# Recognition of a bacterial DUF1579 domain by a helical minibinder

The surface covered by the binder was built from β-strands and their adjoining loops in a bacterial DUF1579 domain-containing protein. It presented tryptophan, phenylalanine and leucine side chains, interspersed with charged residues and glycine-containing stretches of backbone.

Target sequence: MPPVCKRMPNKYKPPPSGPLEHVLPRPCTSGRMSGMANEHEALAVFLGDWSASGTAYGADRQGTEWRSVHSSRWHTGDFFVVQDERANGPFDTMSFLGWDPERETYFSWSIENHGFAREYLVRRDGQVWTFSGETERATITFSADGRTQTHHWEFRPDDAWVTLCDRVATRVD

Starting binder, 66 residues: MTKKEKEIKLKEKVKKMPGNWALILIRLAGGNMELLKRLAELAKKYKKGTLTEEEIDELIEIFERK

Folding the sequences together gives this model.
């Protein structure tokens, strides 16, 4: 079970009421981010239907073909993107991607059909989106025309990062 | 080792794994599709708490392979 799931892997627990949102002042730089682009609008690059192919790697560096399709849409209200993904193994994943204005960060939450859930802290730098978990990370790079995503997944089983999967997603439409 | 002790050992191995379990199961299977299907079924049983003692042994053995 990933450490993110330690927060509540097997139980629903409502969020605490009364968060600490009023305790921390916002940094001045948050106004500059709002003036360039709405952080929620930046998520639109993920929308649409995508077909992906690539290679998932075993422990001895043998590659296995990985193919997947995923479809992303706005959740009602246009604050969060919802993504459904099916991969060419027994895997179906639903993900949420959003911007948290109080913490000034993106986040992602995924659940999948074997009962596992995971969370990532997400950062954007131009066309590059990084997803950081406790022992794993992913980089998704969009092409300039927004029609391809290049995915690079890694984890750190020991003291070094090793590749789990590389794939390229192309917009179907 | 008791079943409870085996369950604790398995939980410790699972805690060390990344959260993207699909990729971890694919890595453990090493390209063997039959093993991948078996691992996916064992993962579901792990999450539901329905593994038999033999299935716990099977999963621990797989995690201990290099």
């Amino acid at each position: 079970m990933p450490p993110v799931c330690k927060r509540m892997p097997n139980k629903y627990k409502p969020p605490p009421s009364g968060p600490l949102e009023h305790v921390l002042p916002r940094p001045c730089t948050s106004g500059r981010m709002s003036g360039m682009a709405n952080e929620h609008e930046a998520l639109a690059v993920f929308l649409g239907d995508w077909s992906a192919s690539g290679t998932a790697y075993g422990a001895d560096r043998q590659g296995t073909e990985w193919r997947s399709v995923h479809s992303s849409r706005w959740h009602t209200g246009d604050f969060f993107v919802v993504q459904d993904e099916r991969a060419n193994g027994p895997f179906d994943t639903m993900s949420f991607l959003g911007w948290d204005p109080e913490r000034e960060t993106y986040f992602s939450w995924s659940i999948e059909n074997h009962g596992f859930a995971r969370e990532y802290l997400v950062r954007r730098d131009g066309q590059v989106w990084t997803f950081s978990g406790e022992t794993e990370r992913a980089t998704i790079t969009f092409s300039a025309d927004g029609r391809t995503q290049t995915h690079h997944w890694e984890f750190r089983p020991d003291d070094a990062w090793v590749t789990l999967c590389d794939r390229v997603a192309t917009r179907v439409d | 080792m008791t079943k409870k002790e085996k369950e604790i050992k398995l939980k410790e191995k699972v805690k060390k794994m990344p959260g993207n379990w699909a990729l971890i199961l694919i890595r453990l299977a090493g390209g063997n599709m039959e093993l991948l299907k078996r691992l996916a079924e064992l993962a579901k049983k792990y999450k539901k708490g329905t593994l038999t003692e033999e299935e716990i042994d099977e999963l621990i053995e797989i995690f201990e392979r290099k």

The binder met this surface with its second helix, the loop leading into it and one face of its third helix. Every structure and binding effect described here was computed, and none was measured. Each step made changes to the binder and compared the result with the parent, the best design up to that point.

## 1. N20I and R27Y

Binding under N20I and R27Y together was predicted to improve. In the binder's loop, N20 had lain against target R118 and hydrogen bonded through its backbone to E136; I20 packed against R118 and the indole of W153. On the second helix, Y27 kept the arginine's contacts with target G58, A59 and F155, adding L164 and a backbone-to-backbone hydrogen bond with A59. Binder I26 also reached target A56.

Both changes brought nonpolar surface to nonpolar partners, although their contributions could not be separated. The pair was carried forward.

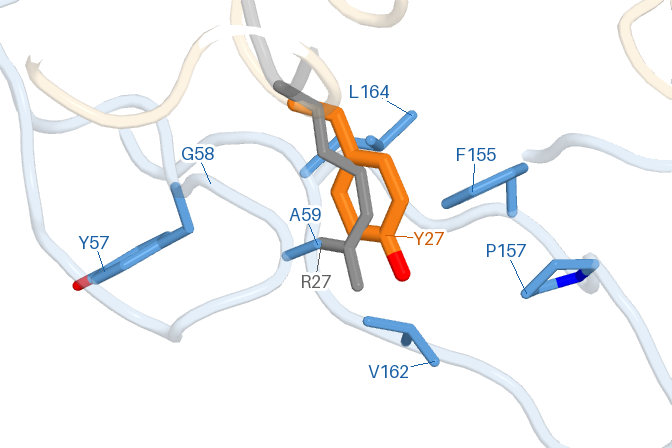
R27Y beside target G58, A59, F155 and L164, with the old side chain gray, the new one orange and target residues blue. These views use one predicted model apiece and draw its polar contacts as dashes; the text follows the consensus of the predictions, so the two can differ.

## 2. Y27E

With Y27E in place, predicted binding was far weaker than the parent's, and no reliable complex emerged. The tyrosine had rested between the target's G58–A59 backbone and the side chains of F155 and L164. Glutamate probably could neither cover that surface nor recover the cost of shedding its water there. Y27 was retained.

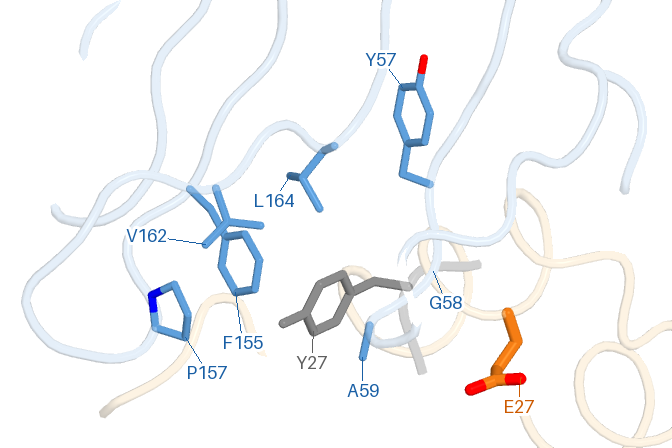
Y27E laid onto the parent's pose, near target G58, A59, F155 and L164.

## 3. Y27M

The binder carrying Y27M was a weaker predicted ligand than the parent, and its placement was uncertain. Methionine is nonpolar, so hydrophobicity alone seemed insufficient beside target F155 and L164. A broad, rigid ring may have fitted better than a flexible chain, and the tyrosine stayed.

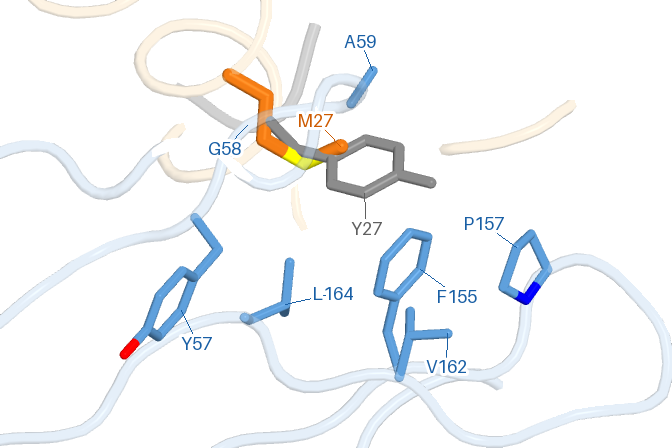
Y27M with target G58, A59, F155 and L164.

## 4. L23V

The binder was modified by L23V, and its predicted affinity fell. From the second helix, L23 had reached a hydrophobic cluster of target W66, W153, L164 and C165. The variant gave no dependable pose to inspect, but valine is shorter and less favorable in a helix, and may have left the site underfilled. Leucine was kept.

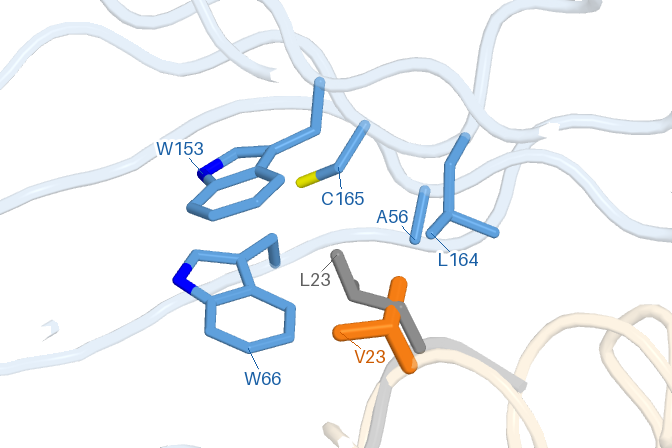
L23V among target W66, W153, L164 and C165.

## 5. L25F

Predicted binding was preserved under L25F. In this parent's model, L25 on the second helix touched target H114, whereas the phenylalanine touched both H114 and F91. Elsewhere, binder M17 gained a backbone hydrogen bond to target T135, and binder P18 and W21 reached L164 and H114, respectively. However, binder L23 lost target W66 and C165, and binder I24 lost F155. Gains and losses may have cancelled, and the parent stood.

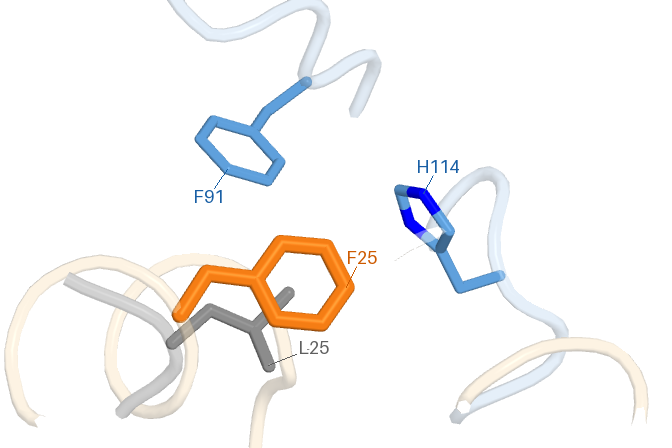
L25F next to target F91 and H114.

## 6. I20V

With I20V in place, modelled binding was about the same as the parent's. The shorter loop residue still packed against target W153, while exchanging contact with R118 for E136. Either branched side chain appeared adequate beside the tryptophan. With no clear gain, I20 remained.

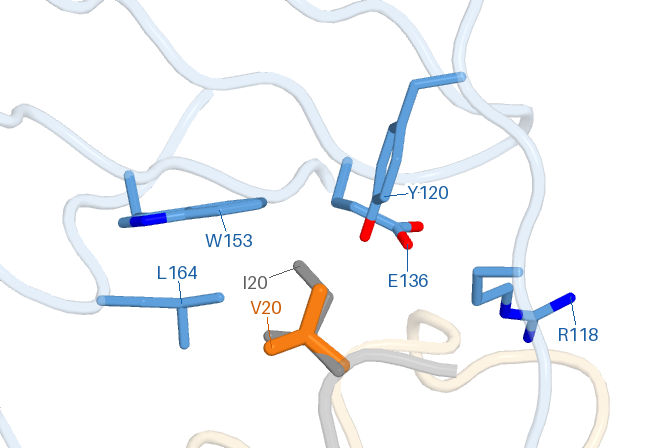
I20V near target R118, E136 and W153.

## 7. W21I

W21I made the binder a far stronger predicted ligand than the parent. At the start of the second helix, the tryptophan had packed against target F116. Isoleucine maintained that contact and added E112, although binder I26 lost touch with target F91.

A compact side chain may have seated more easily than the bulky indole, but these modest contact differences did not explain so large an effect. The variant became the parent.

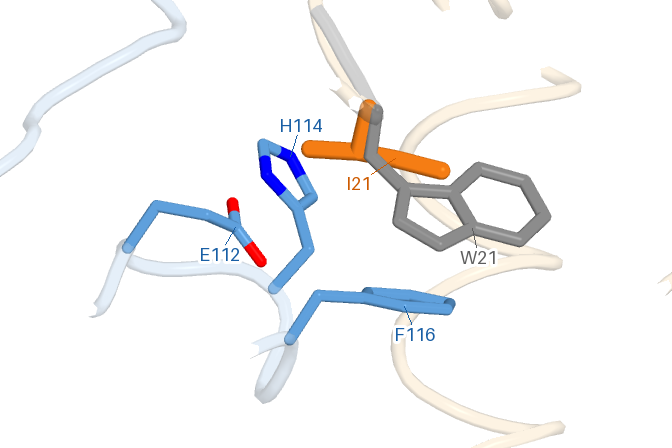
W21I alongside target E112, H114 and F116.

## 8. A22L

When A22L was introduced, predicted affinity declined. Alanine and leucine at this second-helix position both met target W66 and F91, so the extra bulk won no new partner, while binder I24 lost target L164. The larger side chain may have pushed the helix away from its seat. Alanine was retained.

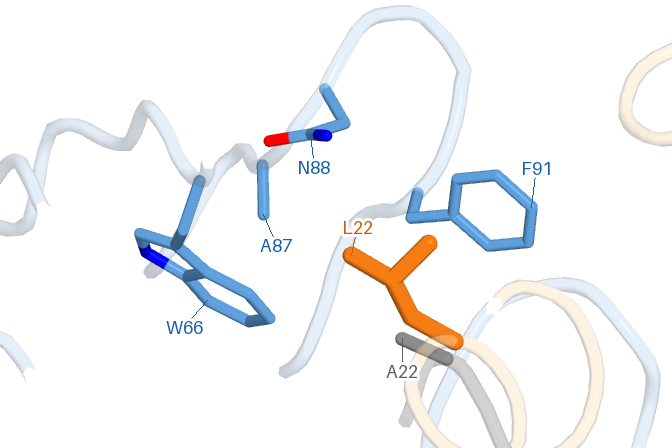
A22L against target W66 and F91.

## 9. K47D

Binding under K47D was predicted to be severely impaired, and the binder could not be placed with confidence. From the third helix, K47 had lain against target G115 and F116. Lysine offers a long aliphatic stem for an aromatic ring and an amine that can donate to backbone carbonyls. Aspartate offers neither and reverses the charge, any of which could have mattered. K47 stayed.

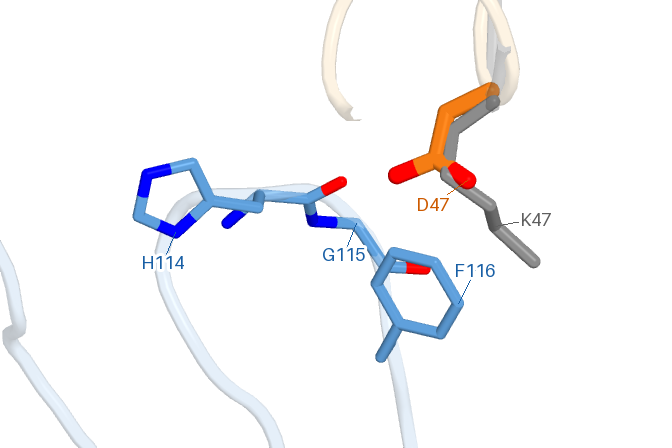
K47D superimposed on the parent's pose, beside target H114, G115 and F116.

## 10. I26R

With I26R in place, predicted binding was stronger than the parent's. On the second helix, isoleucine had packed against target A56 and W66. Arginine kept both, reached F91 and hydrogen bonded to the backbone and side chain of N88. Binder I21 also gained target H114.

Arginine seemed suited to this boundary between aromatic surface and polar loop, since its stem could pack while its guanidinium group found polar partners. The change was carried forward.

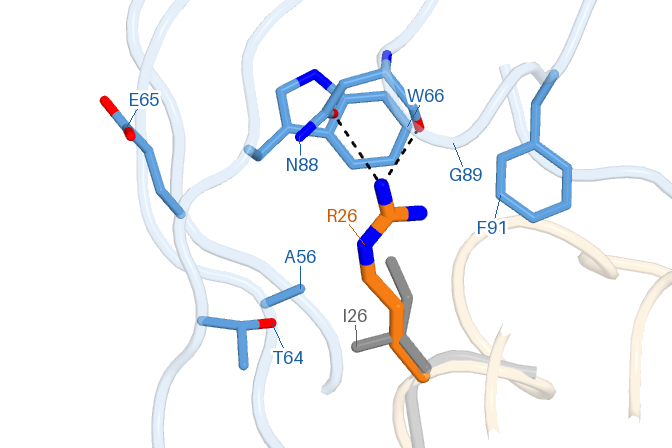
I26R with target A56, W66, N88 and F91.

## 11. I20P and I21W

The binder bearing I20P and I21W was a weaker predicted ligand than the parent. P20 kept target W153 but lost the E136 contact that I20 made in this parent. W21 kept target F116 and formed a backbone hydrogen bond to E112, but gave up packing against E112 and H114. Binder M17, M33 and Y46 picked up target F155, T64 and F116, respectively, while binder P18 left E136 and F155.

Restoring tryptophan plausibly undid the gain of step 7, though proline, which is rigid and lacks an amide hydrogen, could also have disturbed the loop. Neither change was kept.

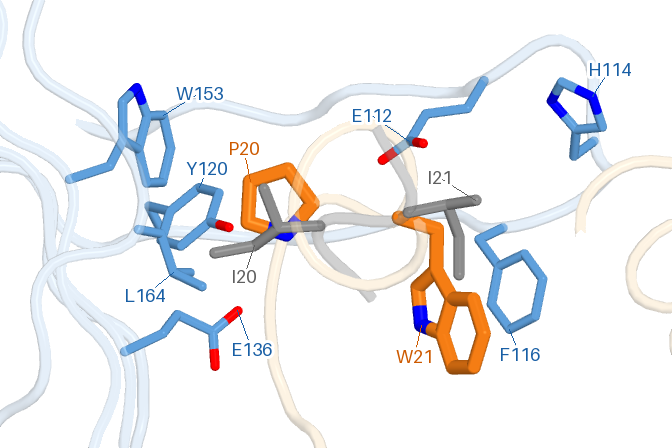
I20P and I21W near target E112, H114, F116, E136 and W153.

## 12. M17D

After the change M17D, predicted affinity dropped steeply, leaving no trustworthy pose. This loop methionine had only grazed target T135 and F155, so its contacts did not account for the loss. Aspartate may have altered the loop's shape or brought an unfavorable charge toward target E136. The parent was unchanged.

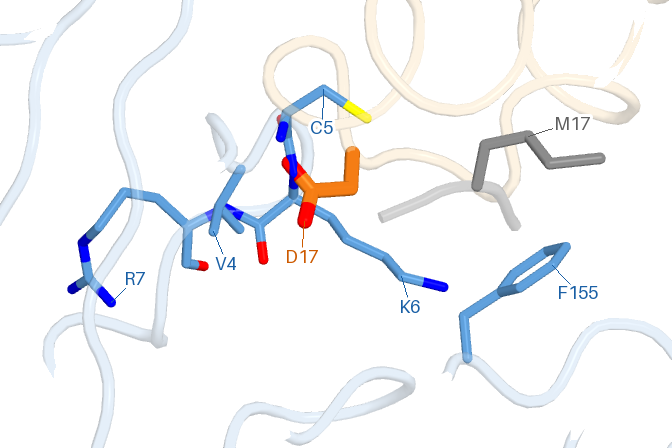
M17D overlaid on the parent's pose, with target V4, C5, K6, R7 and F155.

## 13. L25F

Binding under L25F was predicted to improve on the parent, which now contained I21 and R26. Both leucine and phenylalanine packed against target F91, but the ring offered an aromatic pairing. In addition, V14 in the binder's first helix and M17 in its loop came to rest on target F116.

The same change had been neutral in step 5, suggesting that its value depended on the neighbors at positions 21 and 26. F25 was carried forward.

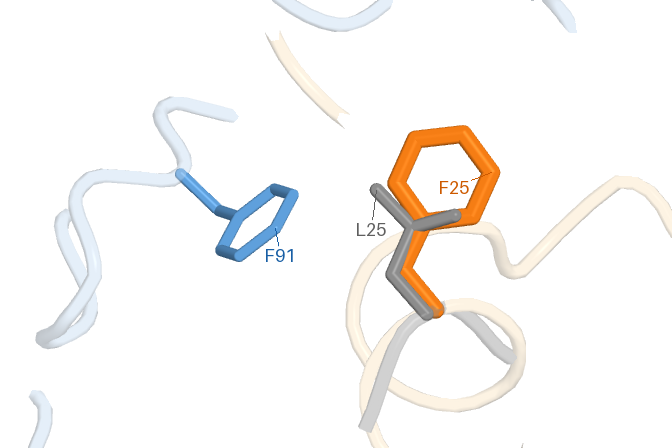
L25F beside target F91.

## 14. G31N and A40G

With G31N and A40G in place, predicted binding roughly matched the parent's. In the loop after the second helix, G31 had brushed target D60, Q62 and T64, and N31 brushed only the latter two. On the third helix, replacing A40 with glycine reduced packing against target H114 to a glancing contact. Both positions appeared tolerant, although opposing effects could not be excluded. The pair was not adopted.

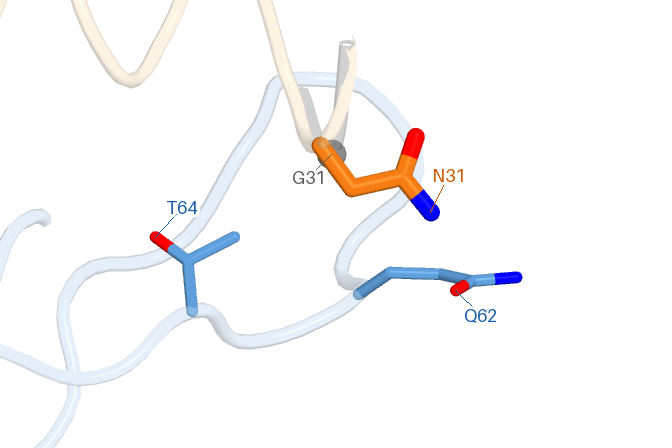
G31N near target Q62 and T64.

## 15. A22N

A22N made the binder a much weaker predicted ligand than the parent. Like alanine, asparagine lay against target W66 and F91. Binder G19 gained a backbone hydrogen bond to target R118, but binder V14 and M17 lost F116. Together with A22L, this suggested a tight site, where a polar amide paid a further price for burial between aromatic rings. A22 remained.

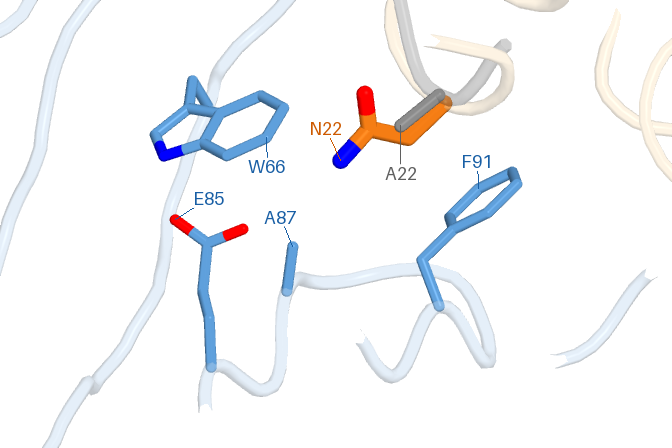
A22N with target W66, E85, A87 and F91.

## 16. M33E

The binder was altered by M33E, and its predicted affinity held steady. Neither residue at this third-helix position made persistent contact with the target, which probably explained why the charge was tolerated. Binder R26 lost its packing on target W66 and its hydrogen bond to the N88 side chain, so those contacts may not have been essential. Methionine was kept.

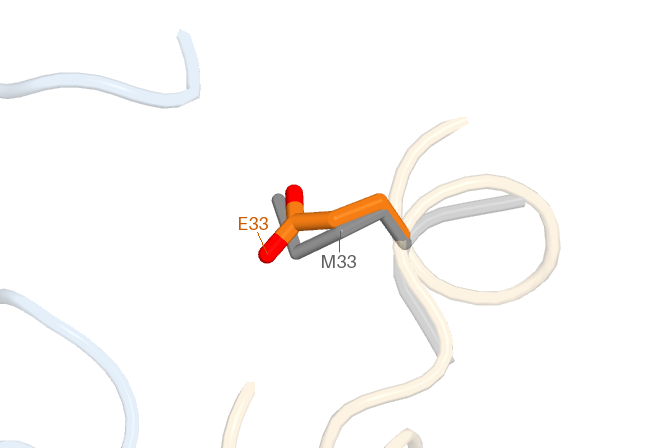
M33E, with no target residue close enough to be drawn.

## 17. P18L

Predicted binding was greatly impaired under P18L. In the binder's loop, proline had packed against target E136 and F155. Leucine instead lay on F116 and made a backbone hydrogen bond to T135, while binder V14 and M17 lost F116. The proline ring probably held the loop in a shape that served several contacts at once, and it was retained.

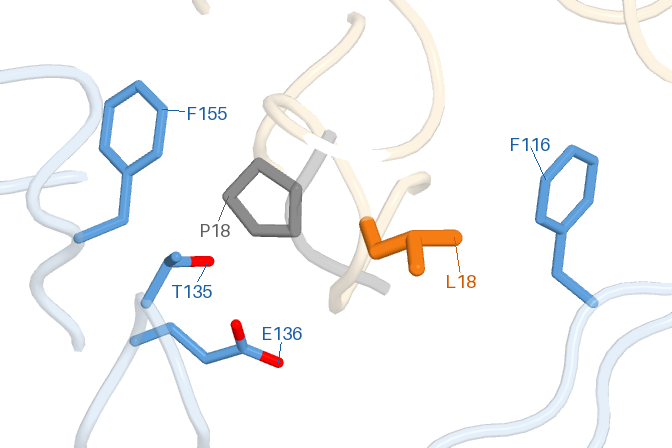
P18L among target F116, T135, E136 and F155.

## The resulting design

The best design came from step 13 and carried N20I, W21I, L25F, I26R and R27Y. Its predicted binding was far stronger than that of the starting binder, and its interface was modelled with confidence.

Final sequence: MTKKEKEIKLKEKVKKMPGIIALIFRYLAGGNMELLKRLAELAKKYKKGTLTEEEIDELIEIFERK

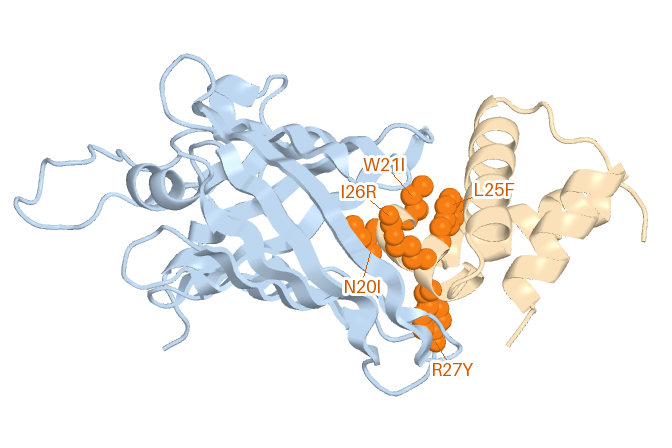
The final complex, with the target pale blue, the binder pale orange and the side chains that differ from the start as orange spheres.

## What this target asks of a binder

The predictions favored a closely fitted second helix. They preferred alanine at binder position 22 against target W66 and F91, leucine at 23 among W66, W153, L164 and C165, and tyrosine at 27 between the G58–A59 backbone and F155. Isoleucine outperformed tryptophan at 21 beside target F116, and arginine suited 26, where aromatic surface met N88. Phenylalanine at 25, against target F91, helped once those two were present.

In the preceding loop, the models favored methionine at 17, proline at 18 and isoleucine or valine at 20 beside target W153, with the binder's backbone hydrogen bonded to E136. On the third helix they favored lysine at 47, which in the final model packed against target F116 and hydrogen bonded to the G115 backbone. Binder positions 31, 33 and 40 appeared more permissive.

The predictions argued against acidic residues at 17, 27 and 47, methionine at 27, added bulk or polarity at 22, a shorter side chain at 23, and leucine in place of the proline at 18.